The target was a DUF982 domain-containing protein from an unclassified Mesorhizobium, possibly a single domain of it: MTALRRFERPVVVRVGRHSTERIVFDVNEAANILLRDLHRQTERRRVAMDACLQVLRGEAHPPAARRAFVAAALEPKILRSD

The starting binder was an antibody Fv, numbered sequentially along each chain: VH: QVQLVQSGAEVKKPGSSVKVSCKASGGSISDFAVSWVRQAPGQGLEWMGWILTYTGSTNYAQKFQGRVIITADESSNTAYMELNSLKSEDTAVYYCAKMNFGFLRDPSGNYLDGLDIWGQGTMVTVSS VL: DIVLTQTPLSLPVSLGDQASISCRSSQSLEDEPFLTSLHWYLQKPGQSPKLLIYKVSNRFSGVPDRFSGSGSGTDFTLKISRVEAEDLGVYFCSQDLLLKSITFGAGTKLELK

Co-folded model of the target and the binder:
Amino acid sequence: MTALRRFERPVVVRVGRHSTERIVFDVNEAANILLRDLHRQTERRRVAMDACLQVLRGEAHPPAARRAFVAAALEPKILRSD
Amino acid sequence: QVQLVQSGAEVKKPGSSVKVSCKASGGSISDFAVSWVRQAPGQGLEWMGWILTYTGSTNYAQKFQGRVIITADESSNTAYMELNSLKSEDTAVYYCAKMNFGFLRDPSGNYLDGLDIWGQGTMVTVSS
Amino acid sequence: DIVLTQTPLSLPVSLGDQASISCRSSQSLEDEPFLTSLHWYLQKPGQSPKLLIYKVSNRFSGVPDRFSGSGSGTDFTLKISRVEAEDLGVYFCSQDLLLKSITFGAGTKLELK
Repeated sequence: MTALRRFERPVVVRVGRHSTERIVFDVNEAANILLRDLHRQTERRRVAMDACLQVLRGEAHPPAARRAFVAAALEPKILRSD
Repeated sequence: QVQLVQSGAEVKKPGSSVKVSCKASGGSISDFAVSWVRQAPGQGLEWMGWILTYTGSTNYAQKFQGRVIITADESSNTAYMELNSLKSEDTAVYYCAKMNFGFLRDPSGNYLDGLDIWGQGTMVTVSS
Repeated sequence: DIVLTQTPLSLPVSLGDQASISCRSSQSLEDEPFLTSLHWYLQKPGQSPKLLIYKVSNRFSGVPDRFSGSGSGTDFTLKISRVEAEDLGVYFCSQDLLLKSITFGAGTKLELK
């Protein structure tokens, strides 16, 4: 059940002031990035965090959380490491 | 370092409501969840619910479902717990606490868990 | 709901004694190796609870090494190797498996004989 927290394919994002590349292998790390590294809330980031919580609660599976996280990471303000 | 400071003691009549505030300093309330726990005099700890400000998501203990409303205001960096339809058995100290989800890493890279920072408590007395 | 049963409810000690407190869960708290969400708190008289041990055996910052936690599945133990005066108070175990509900044990009062 909880063994399904891993993404089938990792997500690569760039965060922080130096656009540091991070390889995201699972829902745990995606949630950490949303809460620790992407401080400004947007609707996409809220949706992504909620999707991550559903997986962590055993109520959903990683693919939907991965998709929501990717959508949040594509917003220009989410990638404000520029 | 995060600190949580709660509003002052309250004396209430049965049937009324109380709203306790919990102001965070040293960190943003959007970076963690806030849990509310109460303790009747001479009794143990009883969890009431939590809110994750980032999503607005709440989770309430079944016992309090329908009577408790937990909210947060990012602009004032403050969480709130409102308990309605008060009864004498609601007389207790009410605590807010910073809730760590065991999947989140702290700045040192460790997976901290549990309720690590607690407010000082707010005594709510319900008497006729 | 997951019920946590602490024993004993009262533990009289002399300073310097070893102390051992048990917490038993009505169901397994293991989700994955890192996610056994069993925690220990100490509440001194007139104070808020303070976190001592999280995830079974990890000492919180500033907690002396005379405190240790162990266990798995449904059975967990908090040990104090040499009780000091500042250790007196009520100890609570707690669980938050799968982020659904939080429950606490009834507490164990560590007090002088």

The site combined a helical face, including N28, E29, N32, L35, M49, D50, L53 and R57, with loop residues such as R5, D26 and E59. At the start, CDR-H2 lay against the target's L35 and M49, CDR-H3 against E29 and N32, CDR-L1 against its N-terminus, and CDR-L3 against R57. All structures and outcomes here were computed, and none was tested by experiment.

The first step, L to H at VL position 35, was predicted to strengthen binding. Both side chains only grazed the target's R5, but VL K100 gained a hydrogen bond to the target's R57 backbone, so the benefit may have been indirect. This variant became the incumbent.

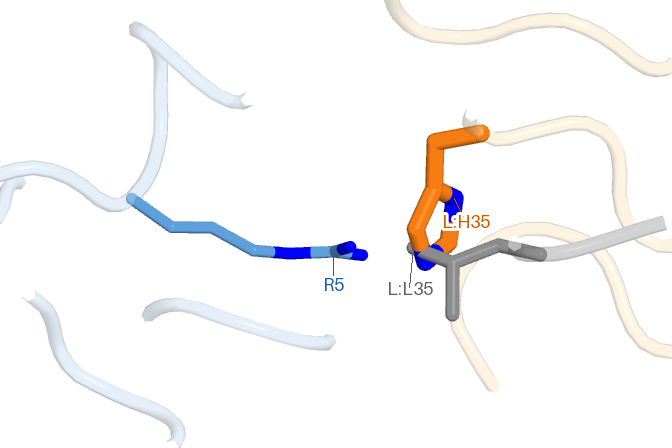
L to H at VL position 35 beside R5, with the old side chain gray, the new one orange and target residues blue. These views use one predicted model apiece and draw its polar contacts as dashes; the text goes by what most predictions agree on, which may be fewer bonds.

With K to G at VL position 100, predicted affinity decreased. The lysine had made that backbone hydrogen bond and a salt bridge with the target's E59, whereas glycine held no steady contact. The pose shifted and CDR-H2 lost some packing, suggesting that the lysine helped to position the Fv.

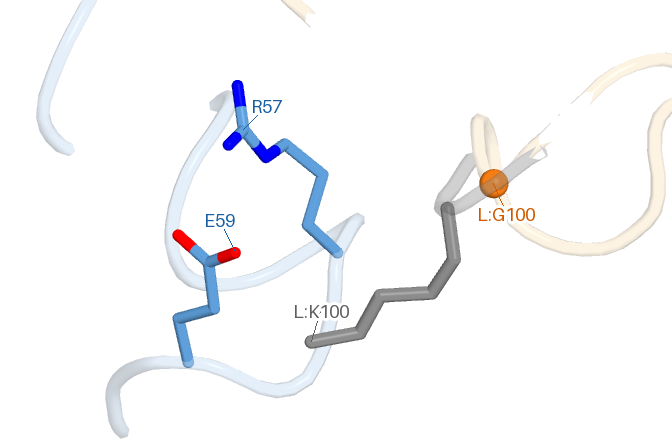
K to G at VL position 100, with the target's R57 and E59.

Pairing L to F at VH position 52 with F to D at VH position 103 ranked far lower, and no reliable pose emerged. L52 had rested on the target's M49, and F103 on A31, L35, M49 and L56. Burying a carboxylate in that nonpolar patch was the likelier problem, though the mutations were not separated.

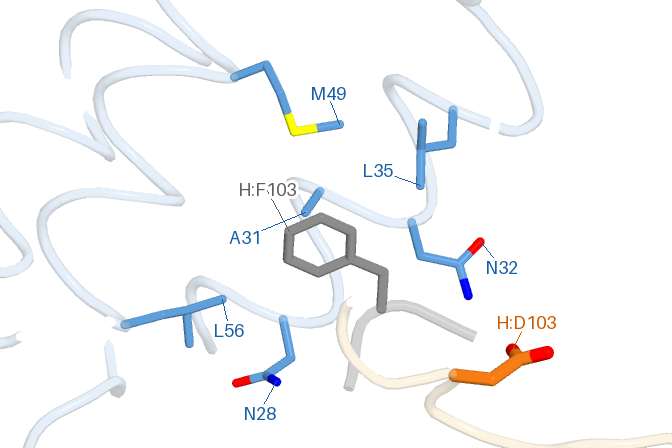
F to D at VH position 103, overlaid on the earlier pose near the target's A31, L35, M49 and L56.

S to N at VH position 30 left predicted affinity essentially unchanged. The serine had brushed the target's L35 and Q41, and the asparagine hydrogen-bonded to Q41, perhaps merely replacing a bond to water. The incumbent stayed.

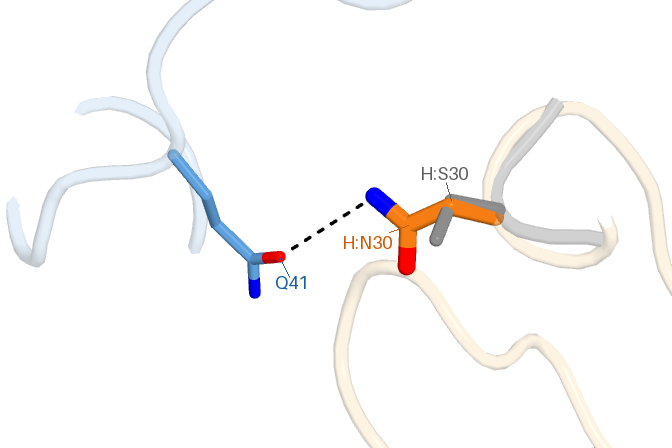
S to N at VH position 30, with the target's Q41.

Predicted affinity was far lower with W to M at VH position 50 and F to V at VL position 34, and the complex could not be modelled with confidence. W50 had packed against the target's L53, while F34 had no stable contact. Either ring might also have supported the binding loops.

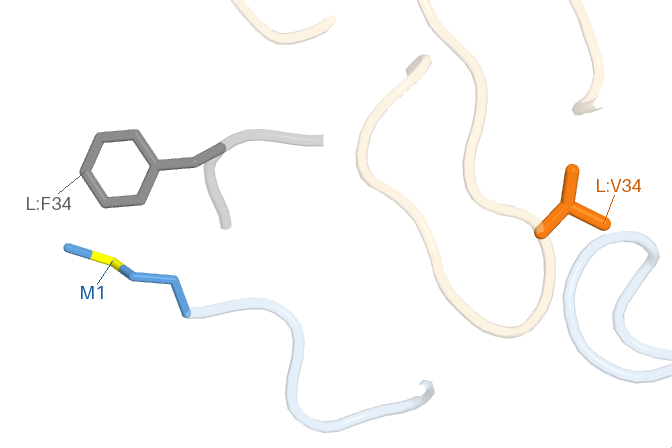
F to V at VL position 34, overlaid on the earlier pose near the target's M1.

P to L at VL position 33, again with F to V at VL position 34, also ranked far lower and gave no dependable pose. P33 had only skimmed the target's M1, so lost contacts explained little. The proline and its aromatic neighbor may instead have shaped CDR-L1.

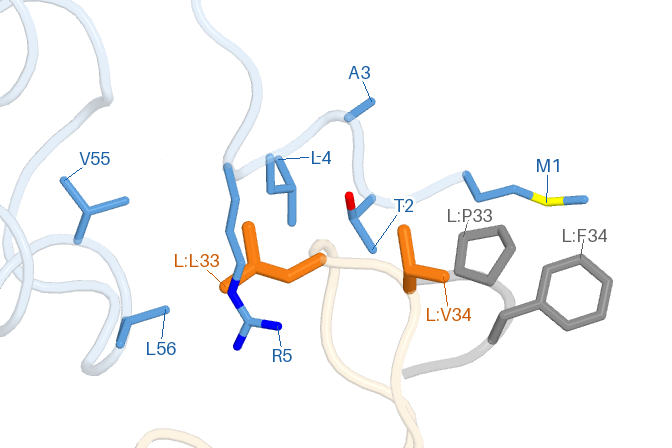
P to L and F to V at VL positions 33 and 34, overlaid on the earlier pose near the target's M1 to R5.

R to F at VH position 105, with S to G at VL position 37, was predicted to weaken binding greatly, leaving the pose uncertain. Phenylalanine could not replace the arginine's salt bridge to the target's E29. S37 had no steady target contact, but glycine might have loosened its loop.

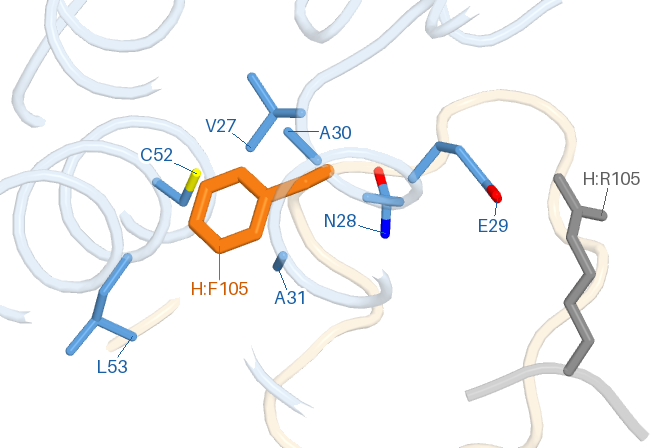
R to F at VH position 105, overlaid on the earlier pose near the target's N28 and E29.

The next step combined Y to W at VH position 54 with E to R at VL position 32, and predicted affinity decreased sharply. No convincing pose remained. Y54 had hydrogen-bonded to the backbone of the target's L34 and L38 and packed against L35, R45 and M49; E32 had bonded to the L4 backbone. Tryptophan lacked the hydroxyl, and arginine brought positive charge near the target's R5, so either could have been responsible.

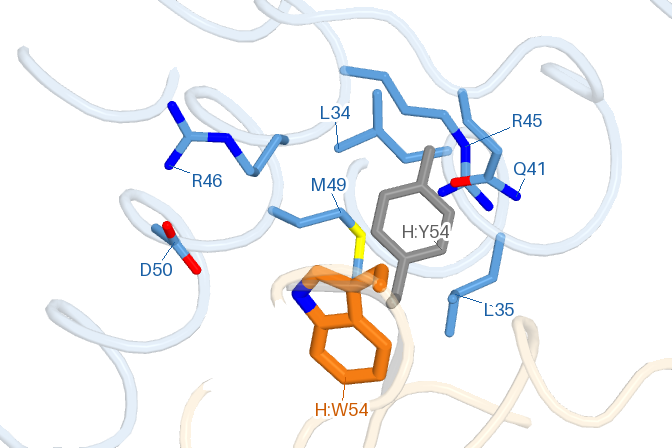
Y to W at VH position 54, with the target's L34, L35, R45 and M49.

F to N at VH position 101 and Y to L at VH position 111 together ranked far lower, with no trustworthy pose. The rings had lain against the target's L53 and N28, respectively, and removing both probably cost CDR-H3 packing and shape.

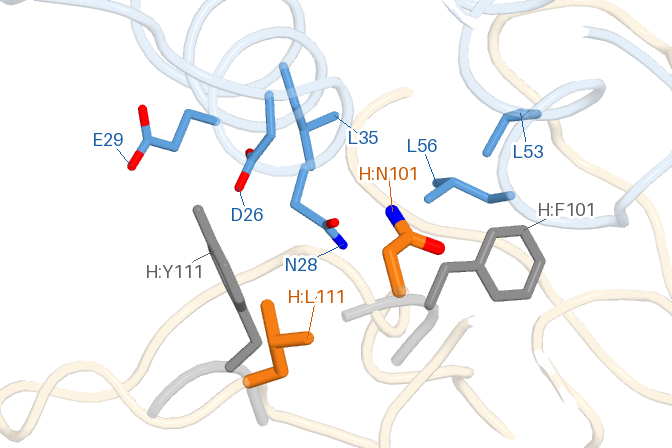
F to N and Y to L at VH positions 101 and 111, with the target's N28 and L53.

Predicted affinity increased when S to N at VH position 30 was joined by L to F at VH position 104. The leucine had touched the target's R36, while the broader phenylalanine also covered N32 and L35. VH N30 made only glancing contact and had been neutral alone, which pointed to the new ring as the source of the gain. Both mutations entered the incumbent.

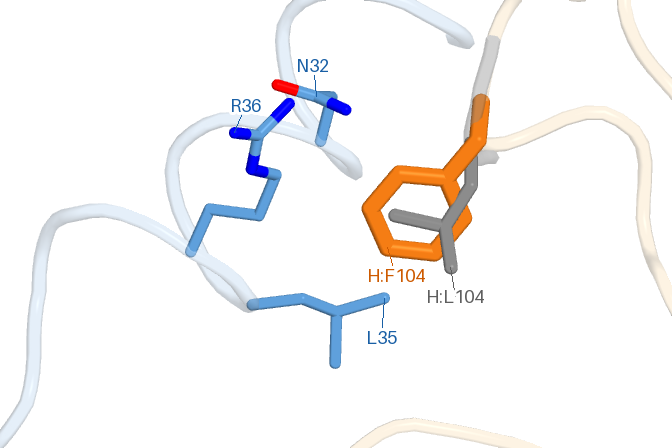
L to F at VH position 104, with the target's N32, L35 and R36.

L to F at VH position 52, this time with D to E at VH position 113, ranked far higher, and both were carried forward. F52 packed on the target's M49 as leucine had, and neither acid at 113 made steady contact. VH W50 and Y54 even lost packing on the target's L53 and R45. Aromatic rings often suit methionine, but the contacts did not explain so large a gain or assign it to either mutation.

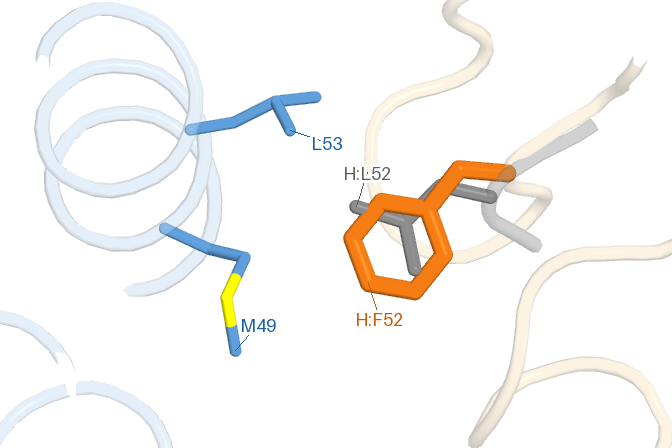
L to F at VH position 52, with the target's M49 and L53.

Against this incumbent, G to M at VH position 102 with E to Y at VL position 32 was predicted to weaken binding. The methionine kept a backbone hydrogen bond to the target's N28 and added packing on L56. The tyrosine reached the target's V55 and L56 but gave up the glutamate's bonds to the L4 backbone and R5, and VH Y111 lost its bond to D26. Extra packing apparently did not repay these polar losses.

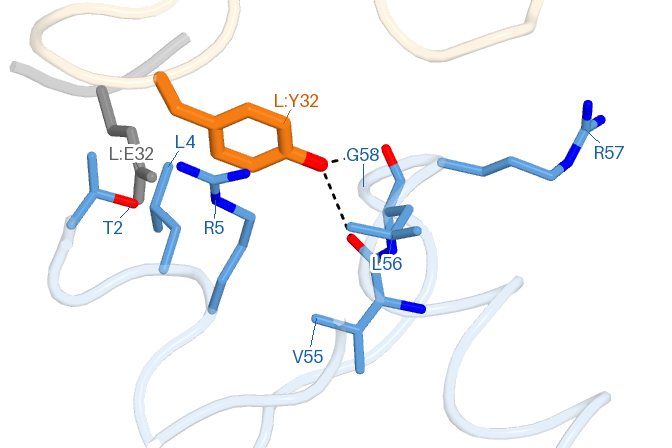
E to Y at VL position 32, with the target's L4, R5, V55 and L56.

Predicted affinity was much lower after F to T at VH position 104 and Y to H at VH position 111. Threonine traded packing on the target's L35 for a hydrogen bond to R36. Histidine still lay on N28 but lost the tyrosine's hydrogen bonds to D26 and E29, probably for lack of reach. Either loss could have mattered.

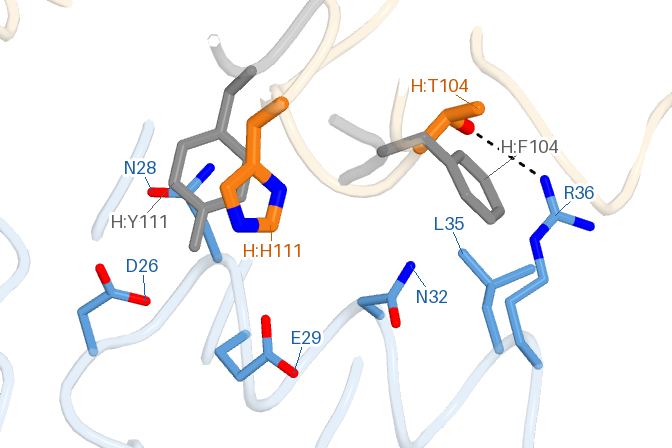
F to T and Y to H at VH positions 104 and 111, with the target's D26, E29, L35 and R36.

W to T at VH position 50, with S to D at VH position 57, ranked far lower. Tryptophan had by then been packing on the target's R57, a contact threonine did not keep. The serine had scarcely met L53, while aspartate sat close to the target's D50, where repulsion was likely. VH F52 also slipped from the target's M49 to L53.

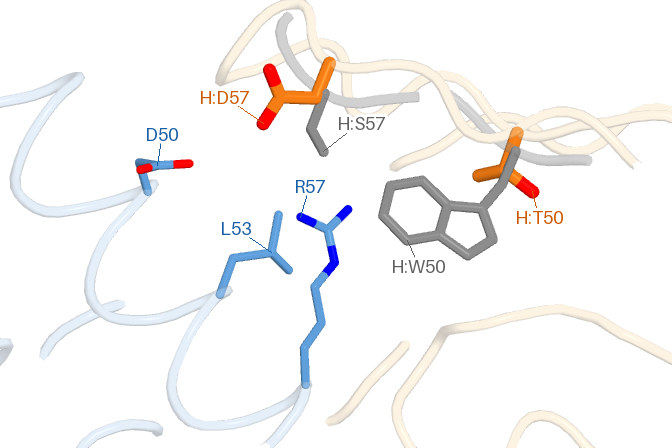
W to T and S to D at VH positions 50 and 57, with the target's D50, L53 and R57.

With V to I at VH position 34 and Y to K at VH position 111, predicted affinity decreased. Neither residue at 34 held a steady target contact. Lysine formed a salt bridge with the target's E29 but lost the contacts with D26 and N28, and VL E32 let go of L4 and R5. Charge pairing seemed a poor substitute for the tyrosine's ring and hydroxyl.

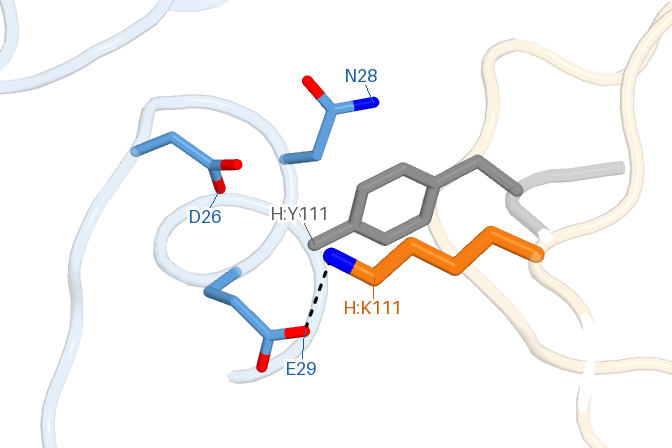
Y to K at VH position 111, with the target's D26, N28 and E29.

H to Y at VL position 35 ranked lower. Both rings packed on the target's R5, so the contacts offered no explanation, although the smaller histidine may have fitted better.

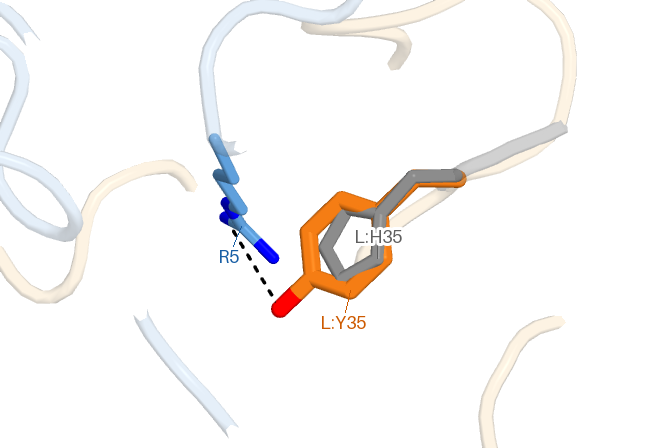
H to Y at VL position 35, with the target's R5.

The best design overall carried VH N30, F52, F104 and E113 and VL H35. It had a confidently modelled interface and ranked far higher than the start: VH: QVQLVQSGAEVKKPGSSVKVSCKASGGSINDFAVSWVRQAPGQGLEWMGWIFTYTGSTNYAQKFQGRVIITADESSNTAYMELNSLKSEDTAVYYCAKMNFGFFRDPSGNYLEGLDIWGQGTMVTVSS VL: DIVLTQTPLSLPVSLGDQASISCRSSQSLEDEPFHTSLHWYLQKPGQSPKLLIYKVSNRFSGVPDRFSGSGSGTDFTLKISRVEAEDLGVYFCSQDLLLKSITFGAGTKLELK

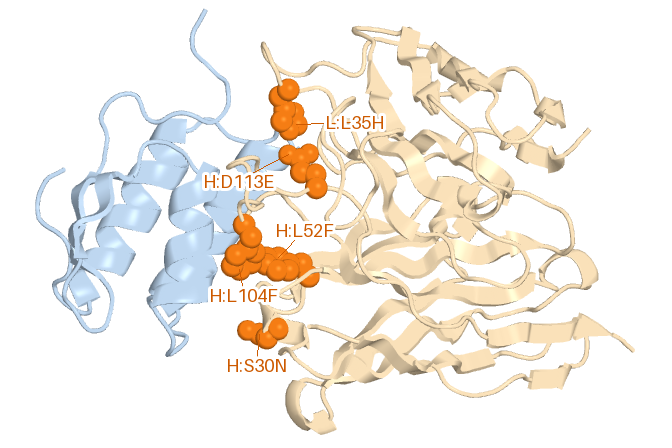
The final complex, with the target pale blue, the binder pale orange and side chains differing from the start as orange spheres.

For this target, the predictions favored an aromatic core ringed by matched polar groups. VH F52, Y54, F101, F103 and F104 covered the target's L35, M49, L53 and L56, while VH W50 and VL L98 and L99 packed on R57. Around them, the preferred partners were VH R105 for the target's E29, VH Y111 for D26, N28 and E29, VL D31, E32 and H35 for R5, and VL K100 for E59 and the R57 backbone.

The predictions argued against shrinking the aromatic residues, placing acids in the nonpolar patch or beside the target's D50, giving up salt bridges, and replacing VL P33 and F34 despite their scant contact. Most of these cautions came from paired mutations, so they were less certain for individual positions than the preferences for lysine at VL 100 and histidine at VL 35.